Side-chain recognition between a minibinder and 3-methyl-2-oxobutanoate hydroxymethyltransferase

The target was 3-methyl-2-oxobutanoate hydroxymethyltransferase from Flavobacterium.

Target sequence: MKKSLFLLVSLFAISSSFSQENEVRKCIDDFFIAFHLKDTTQLKKMCHEEIIMCTVSTKNKGTKLKNDGFDVFLKSIASIPSNVIFLEKLLDYRIEIDGDLAHVWTPYEFFVNEKLSHQGVNSFTLIKEYDNLWKIVYIIDTRKMKSL

Starting minibinder: VSVSVGSAPPSEDGKAVYNLWFELPDGPDEVRLFPVFFEFKNAEPGEQVTVRIESIERDGDILDVVLVLTSSAGNTETLRVRIDEDDDEVEIV

Co-folded model of the target and the binder:
């Protein structure tokens, strides 16, 4: 009897943890679907109103932090010429969750009209709000020129 | 070197804004991107704009590009754009 109750509690805990990881992963996947569609309305909806967005660039003259902000990001997406097709290909997902806080680490390659432009890593921070939905609150990425 | 143009939301004072999307070759299947916003003084917000490259001059990692932009109403503007490939920077000169 006691062993059976312990097994049921353990199975519930495993299932609940797996469900949360899948929800966070889906949030990231849906973000990139909206990104590839240039759907700035959906992108804004998936992000917290106080989202912080930065880019880290490493050049010959050292490391630079670009802190342009989310409004500039949305404006940039909206302004991409219609003949430009872009794809951010995620190579991996590393997900850590502590209650209503999640972090996702995604190595990526970025393509424009099927040509490699750059690669790097995205670092996402998400929170789970009262409506039980995950919202992105912080994105920082690295951008590296491809190496031969 | 290629350039495309996209419409951007108007500026806060209602001026027409465009994104100049530069693509520089960086190998047979590779490209470098240099987008830059500009205000087209002789265009109305939402007006379609075409772009052509008039000249390109390269000095090491610096690329100086002269563009001619044409609005759908036939107004033109000549722009000078400097691309610094070493710093990954682009500016309208």
């Amino acid at each position: 009897m006691k062993k059976s109750l312990f097994l049921l509690v353990s199975l519930f805990a495993i299932s609940s943890s797996f469900s949360q990881e899948n929800e966070v992963r889906k949030c990231i996947d849906d973000f990139f679907i909206a990104f590839h569609l240039k759907d700035t309305t959906q992108l804004k909806k998936m992000c917290h109103e106080e989202i912080i967005m930065c880019t880290v660039s490493t050049k010959n003259k050292g490391t630079k932090l670009k802190n342009d902000g989310f409004d500039v990001f949305l404006k940039s997406i909206a302004s991409i010429p219609s003949n430009v097709i872009f794809l951010e290909k995620l190579l991996d997902y590393r997900i850590e969750i502590d209650g209503d806080l999640a972090h996702v680490w995604t190595p990526y390659e970025f393509f424009v009209n099927e040509k490699l432009s750059h690669q790097g890593v995205n670092s996402f921070t998400l929170i789970k709000e009262y409506d039980n939905l995950w919202k992105i609150v912080y994105i920082i990425d690295t951008r590296k020129m491809k190496s031969l | 070197v290629s350039v495309s143009v996209g419409s951007a939301p108007p500026s806060e004072d209602g001026k027409a804004v465009y994104n100049l999307w530069f693509e520089l070759p960086d190998g047979p299947d590779e490209v470098r991107l240099f987008p830059v916003f500009f205000e087209f003084k002789n265009a109305e917000p939402g007006e379609q704009v075409t772009v052509r490259i008039e000249s390109i001059e390269r000095d090491g990692d610096i690329l100086d590009v002269v563009l001619v932009l044409t609005s759908s109403a036939g107004n033109t503007e000549t722009l000078r754009v400097r691309i610094d490939e070493d710093d990954d920077e682009v500016e309208i000169v």

All structures and binding outcomes described here were computed, and none was measured in an assay.

In the first round, E23I/D26P loosened the binder's predicted grip. On its second strand, position 23 only grazed target V112 and N113 with either side chain. D26 had made a backbone hydrogen bond to target K146, which P26 lacked, and the salt bridge from binder E30 to K146 also disappeared. Proline restricts the backbone and has no amide hydrogen, so it may have disturbed this edge of the interface.

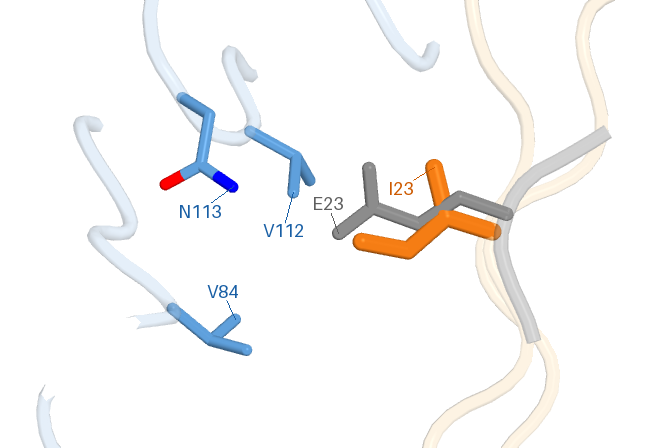
E23I beside target V84, V112 and N113, with the old side chain gray, the new one orange and target residues blue. These views use one predicted model apiece and draw its polar contacts as dashes; the text counts only contacts that most of the models share.

G6N/F37Y probably brought a large loss in predicted affinity. Binder G6, on the first strand, had lain near target S79 and P81, while F37, on the third, had packed against helical K75 and S76. Both substitutions added polar bulk, but the variant could not be placed reliably, so neither could be singled out.

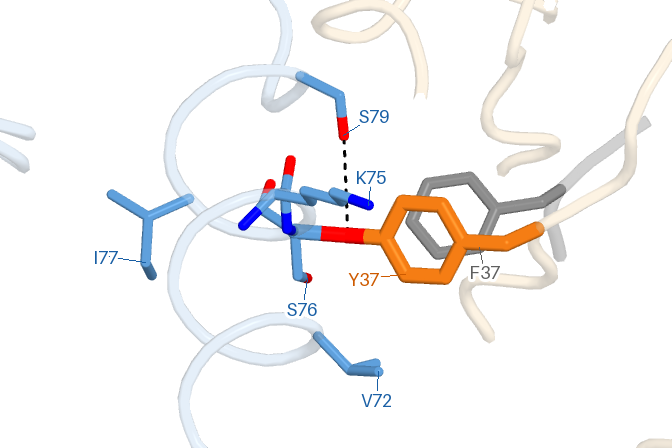
F37Y with target V72, K75, S76, I77 and S79.

The outcome of E23Q/D29S for modelled engagement was a loss. Binder Q23 remained peripheral, and S29, in a loop, kept the backbone hydrogen bond to target L116. Elsewhere, binder V31 and L33 lost their packing on target S117. Each substitution removed a negative charge, perhaps unhelpful against this lysine-rich site, though the local contacts offered no explanation.

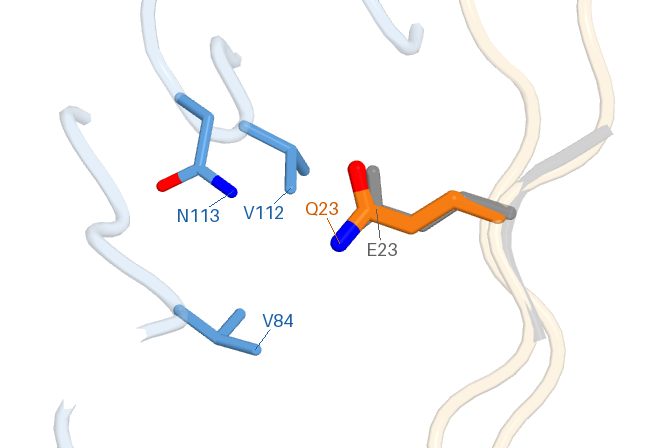
E23Q near target V84, V112 and N113.

With W21E/V31I, the predicted grip loosened greatly, and no dependable binding arrangement emerged. Binder W21 had covered target I80, P81, V84 and V112, and V31 had packed on K115 and S117 while pairing its backbone with L116. Putting a carboxylate against a nonpolar patch was the likelier cause, since burying charge is costly, but the larger isoleucine could have contributed.

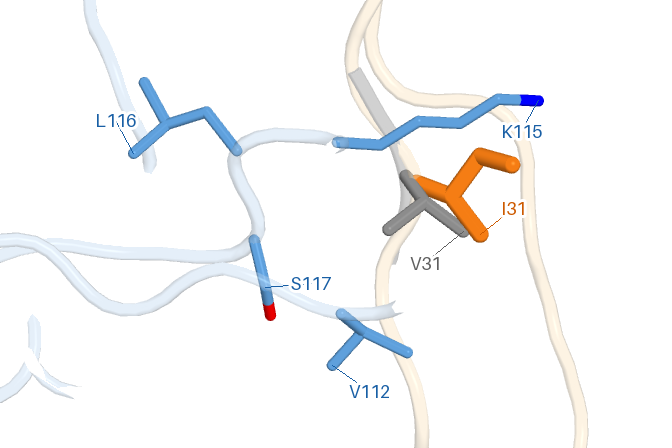
V31I, overlaid on the earlier design's pose, with target V112, K115, L116 and S117.

S4D/E30G likewise suggested a large drop in computed affinity and left the binder's position uncertain. Its S4 had packed on target P81 and hydrogen-bonded to N83, and its E30 had formed a salt bridge with K146. Glycine could not supply that bridge and tends to destabilize strands, while aspartate lacked serine's hydroxyl donor. Either might have mattered.

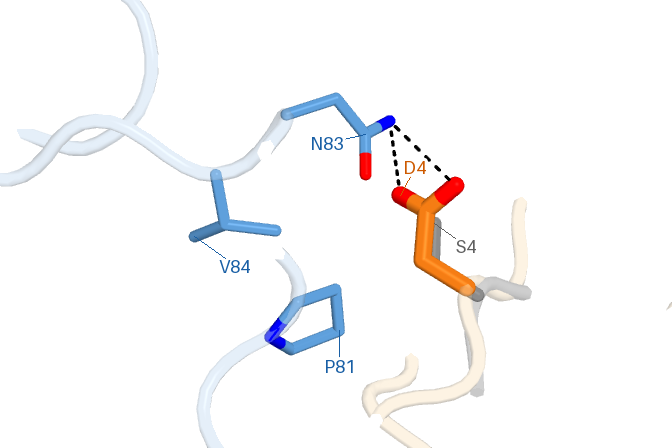
S4D beside target P81, N83 and V84.

D86E/D87E improved modelled engagement, and the variant became the current lead. In this binder loop, E86 gave up the hydrogen bond that D86 had made to target N60. E87 retained the packing and salt bridge with K61 and added a backbone hydrogen bond to K59. The longer acidic side chains may have let the loop settle more comfortably against these lysines.

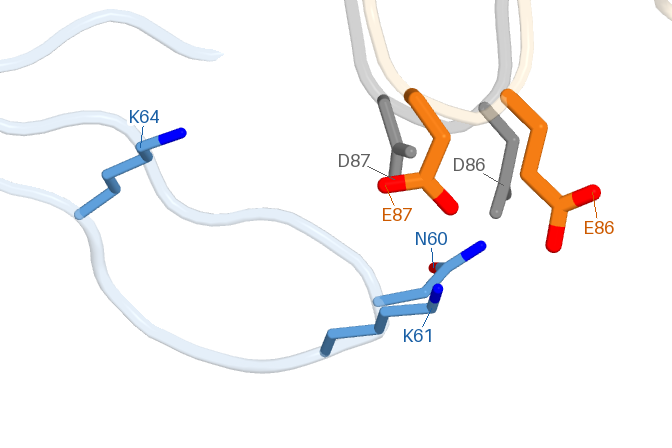
D87E and D86E with target N60, K61 and K64.

W21F/E23I tightened the predicted grip further and was carried forward into the current lead. Binder F21 kept tryptophan's contacts with target I80 and P81 but exchanged V84 and V112 for S79 and F86. I23 packed on V112, replacing a hydrogen bond that E23 had made to N113 in the preceding lead. Binder L33 also reached target F86, and P9 reached A78.

The smaller ring and the isoleucine appeared to share a nonpolar surface that tryptophan had spanned. E23I had been part of a predicted loss alongside D26P, so its value may have depended on its partner, or been masked by the proline.

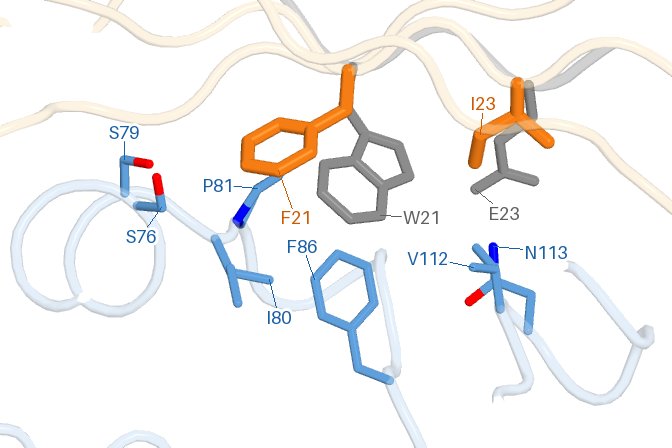
W21F and E23I with target S76, S79, I80, P81, F86, V112 and N113.

D29A/F37Y probably cost a great deal of predicted affinity. Binder A29 lost the backbone hydrogen bond to target L116. Y37 hydrogen-bonded to the backbone of target S76 but gave up phenylalanine's packing on K75 and S76, and binder F21 lost touch with target F86. F37Y had now appeared in two large losses, suggesting that a hydroxyl suited this spot poorly, although it was never tested alone.

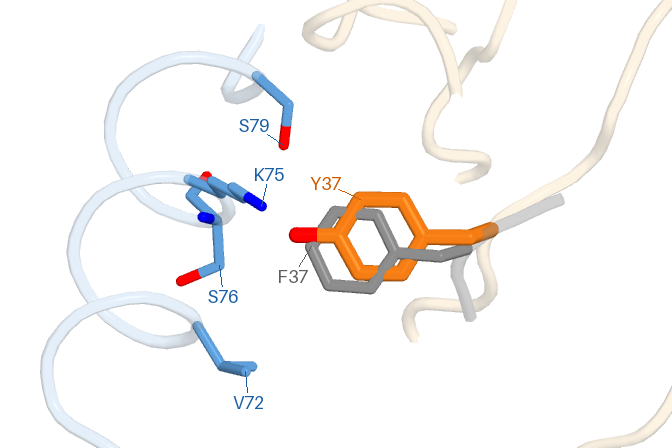
F37Y beside target V72, K75, S76 and S79.

For N19S/D26I, the modelled outcome was weaker engagement. On the binder's second strand, N19 had both hydrogen-bonded to and packed on target S79. The shorter S19 bonded to that residue and its backbone but no longer packed there. Binder I26 found target L148, where D26 had lacked a stable partner, while P9 lost target A78. The new bond and nonpolar contact apparently did not make up for the lost packing.

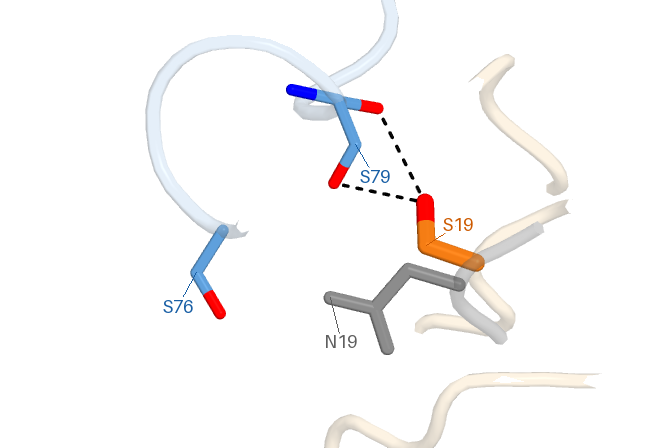
N19S with target S76 and S79.

N19S/E86D also loosened the predicted grip. Binder S19 behaved as before, and P9 again lost target A78. Position 86 merely brushed the target near K59 with either acid. The repeated pattern pointed toward N19S, and suggested that asparagine's bulk mattered as well as its hydrogen bonding.

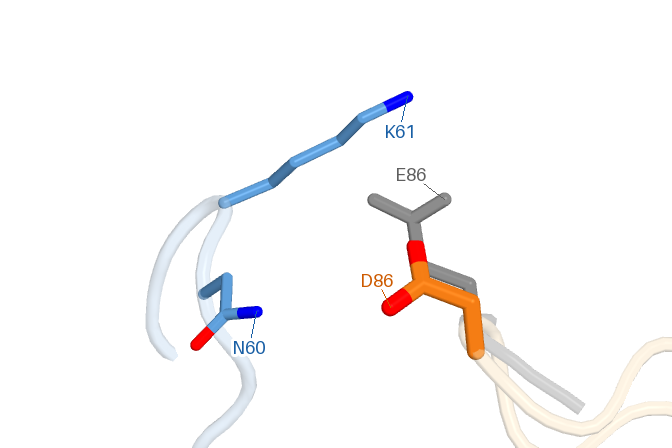
E86D near target N60 and K61.

A8P/D88Q brought a large probable loss in computed affinity. Binder A8, in a loop, had skimmed target K75 and S79, whereas P8 made no lasting contact. On the seventh strand, Q88 packed on target M145 in place of D88's backbone hydrogen bond to K66. Binder P9 and N19 lost packing on target A78 and S79, respectively. A stiffened loop and a missing negative charge were both plausible causes.

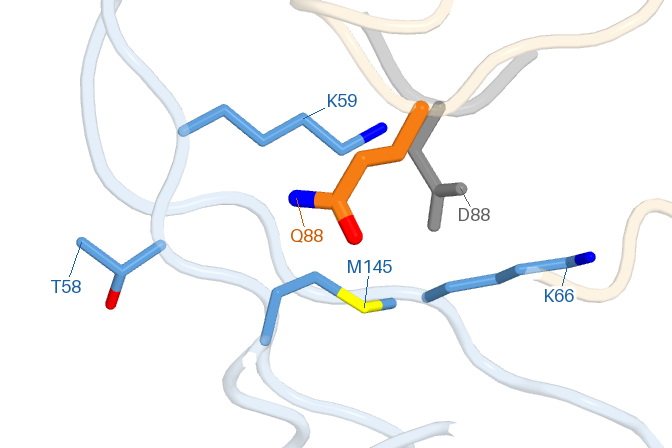
D88Q with target T58, K59, K66 and M145.

F21T/E87D sharply reduced modelled engagement. Binder T21 packed on target P81 and V84 but left S79, I80 and F86, consistent with a small polar residue being unable to replace an aromatic ring. In the current lead, binder E87 formed its salt bridge with target K64. The shorter D87 lost that bridge while keeping the backbone bond to K59, so two separate regions gave up contacts.

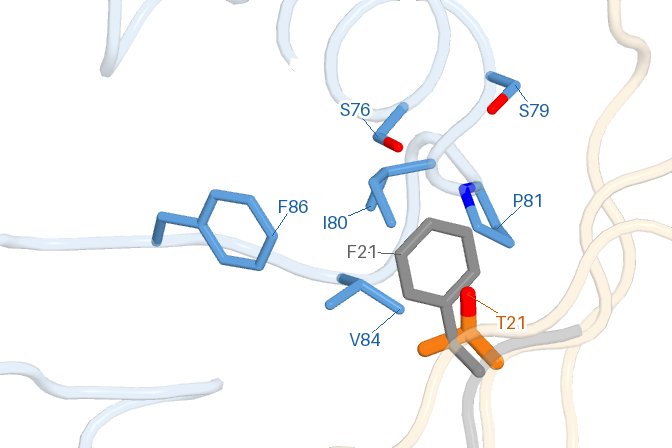
F21T with target S76, S79, I80, P81, V84 and F86.

V5I/A8T neither tightened nor loosened the predicted grip appreciably, and the current lead was retained. Binder position 5 stayed on the fringe of target P81. T8 began packing on target K75 as neighboring P9 stopped, so one contact may simply have replaced another.

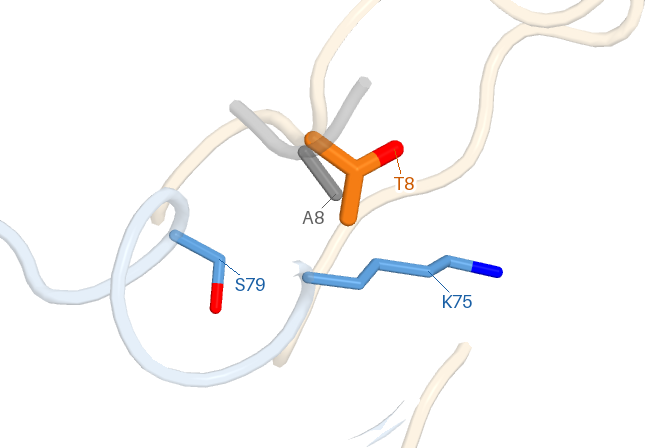
A8T beside target K75 and S79.

P9V/E30S probably lowered the computed affinity. Binder V9 kept proline's contact with target K75 but missed A78. S30 packed on target L116 and forfeited the salt bridge to K146, which a neutral side chain could not form. Binder V31 also lost target S117, and E87 lost its bond to K59, suggesting effects beyond the substituted positions.

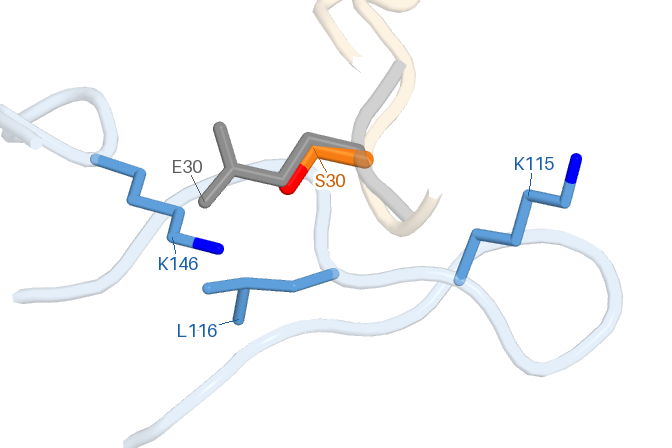
E30S with target K115, L116 and K146.

The outcome of S4Y/G6N for modelled engagement was a loss. Binder Y4 packed on target N83 and V84 but lacked serine's hydrogen bond to N83. N6 packed on target S79 and P81 and bonded to the backbones of S79 and I80. These added contacts did not explain the result, although burying polar groups can cost more in lost hydration than new bonds repay.

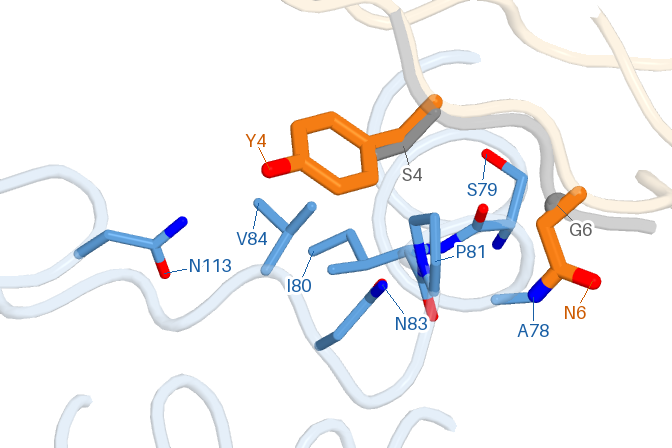
S4Y and G6N with target A78, S79, I80, P81, N83, V84 and N113.

With V31S/E87D, the predicted grip loosened. Binder S31 preserved the backbone bond to target L116 and the packing on K115, but lost S117. Valine's branched side chain favors strands and probably filled this space better. Binder D87 lost both the K59 hydrogen bond and the K64 salt bridge, again suggesting that glutamate's reach was useful.

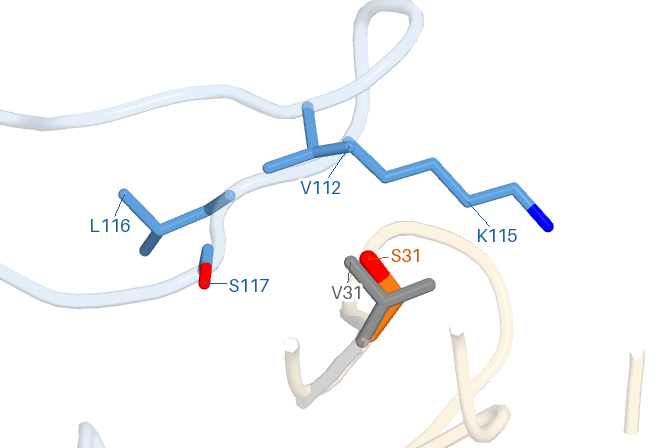
V31S with target V112, K115, L116 and S117.

S4H/A8N probably weakened the computed affinity. Binder H4 kept the hydrogen bond to target N83 and added packing on V84, so the contacts there did not account for the decline. N8 only grazed target A78, and binder P9 lost K75. Unlike T8, asparagine supplied no replacement for that contact, which may explain the difference.

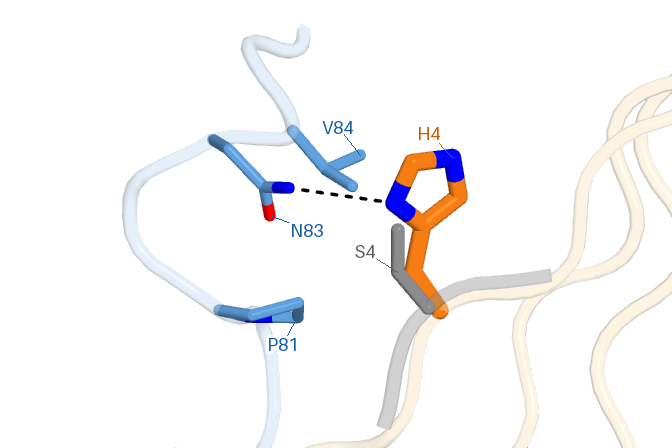
S4H beside target P81, N83 and V84.

The best design overall carried W21F/E23I/D86E/D87E. It was predicted to bind better than the starting minibinder, with a confidently modelled interface.

Final sequence: VSVSVGSAPPSEDGKAVYNLFFILPDGPDEVRLFPVFFEFKNAEPGEQVTVRIESIERDGDILDVVLVLTSSAGNTETLRVRIDEEEDEVEIV

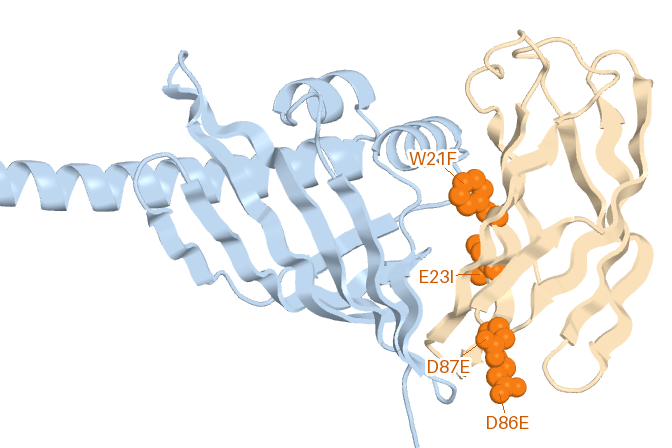
The final complex, with the target pale blue, the binder pale orange and side chains that differ from the start shown as orange spheres.

The predictions favored a nonpolar center, with binder F21 on target I80, P81 and F86, I23 on V112, and L33 on F86 and V112. Along the target helix, they favored binder P9 on K75 and A78, N19 packing and hydrogen-bonding at S79, and F37 on K75 and S76. Binder D29 and V31 paired their backbones with target L116, with valine also covering K115 and S117, and the small S4 bonded to N83. Target lysines were best met by acids: binder E30 at K146, E87 and E89 at K64, and D88 near K66.

The same predictions argued against charged or small polar residues at binder position 21, tyrosine at 37, serine at 19 or 31, proline at 8 or 26, shortening E87, and removing acids that faced lysines. Because substitutions came in pairs, each preference remained an inference. Across the series, added contacts were seldom favored when they came at the expense of existing packing or charge pairing.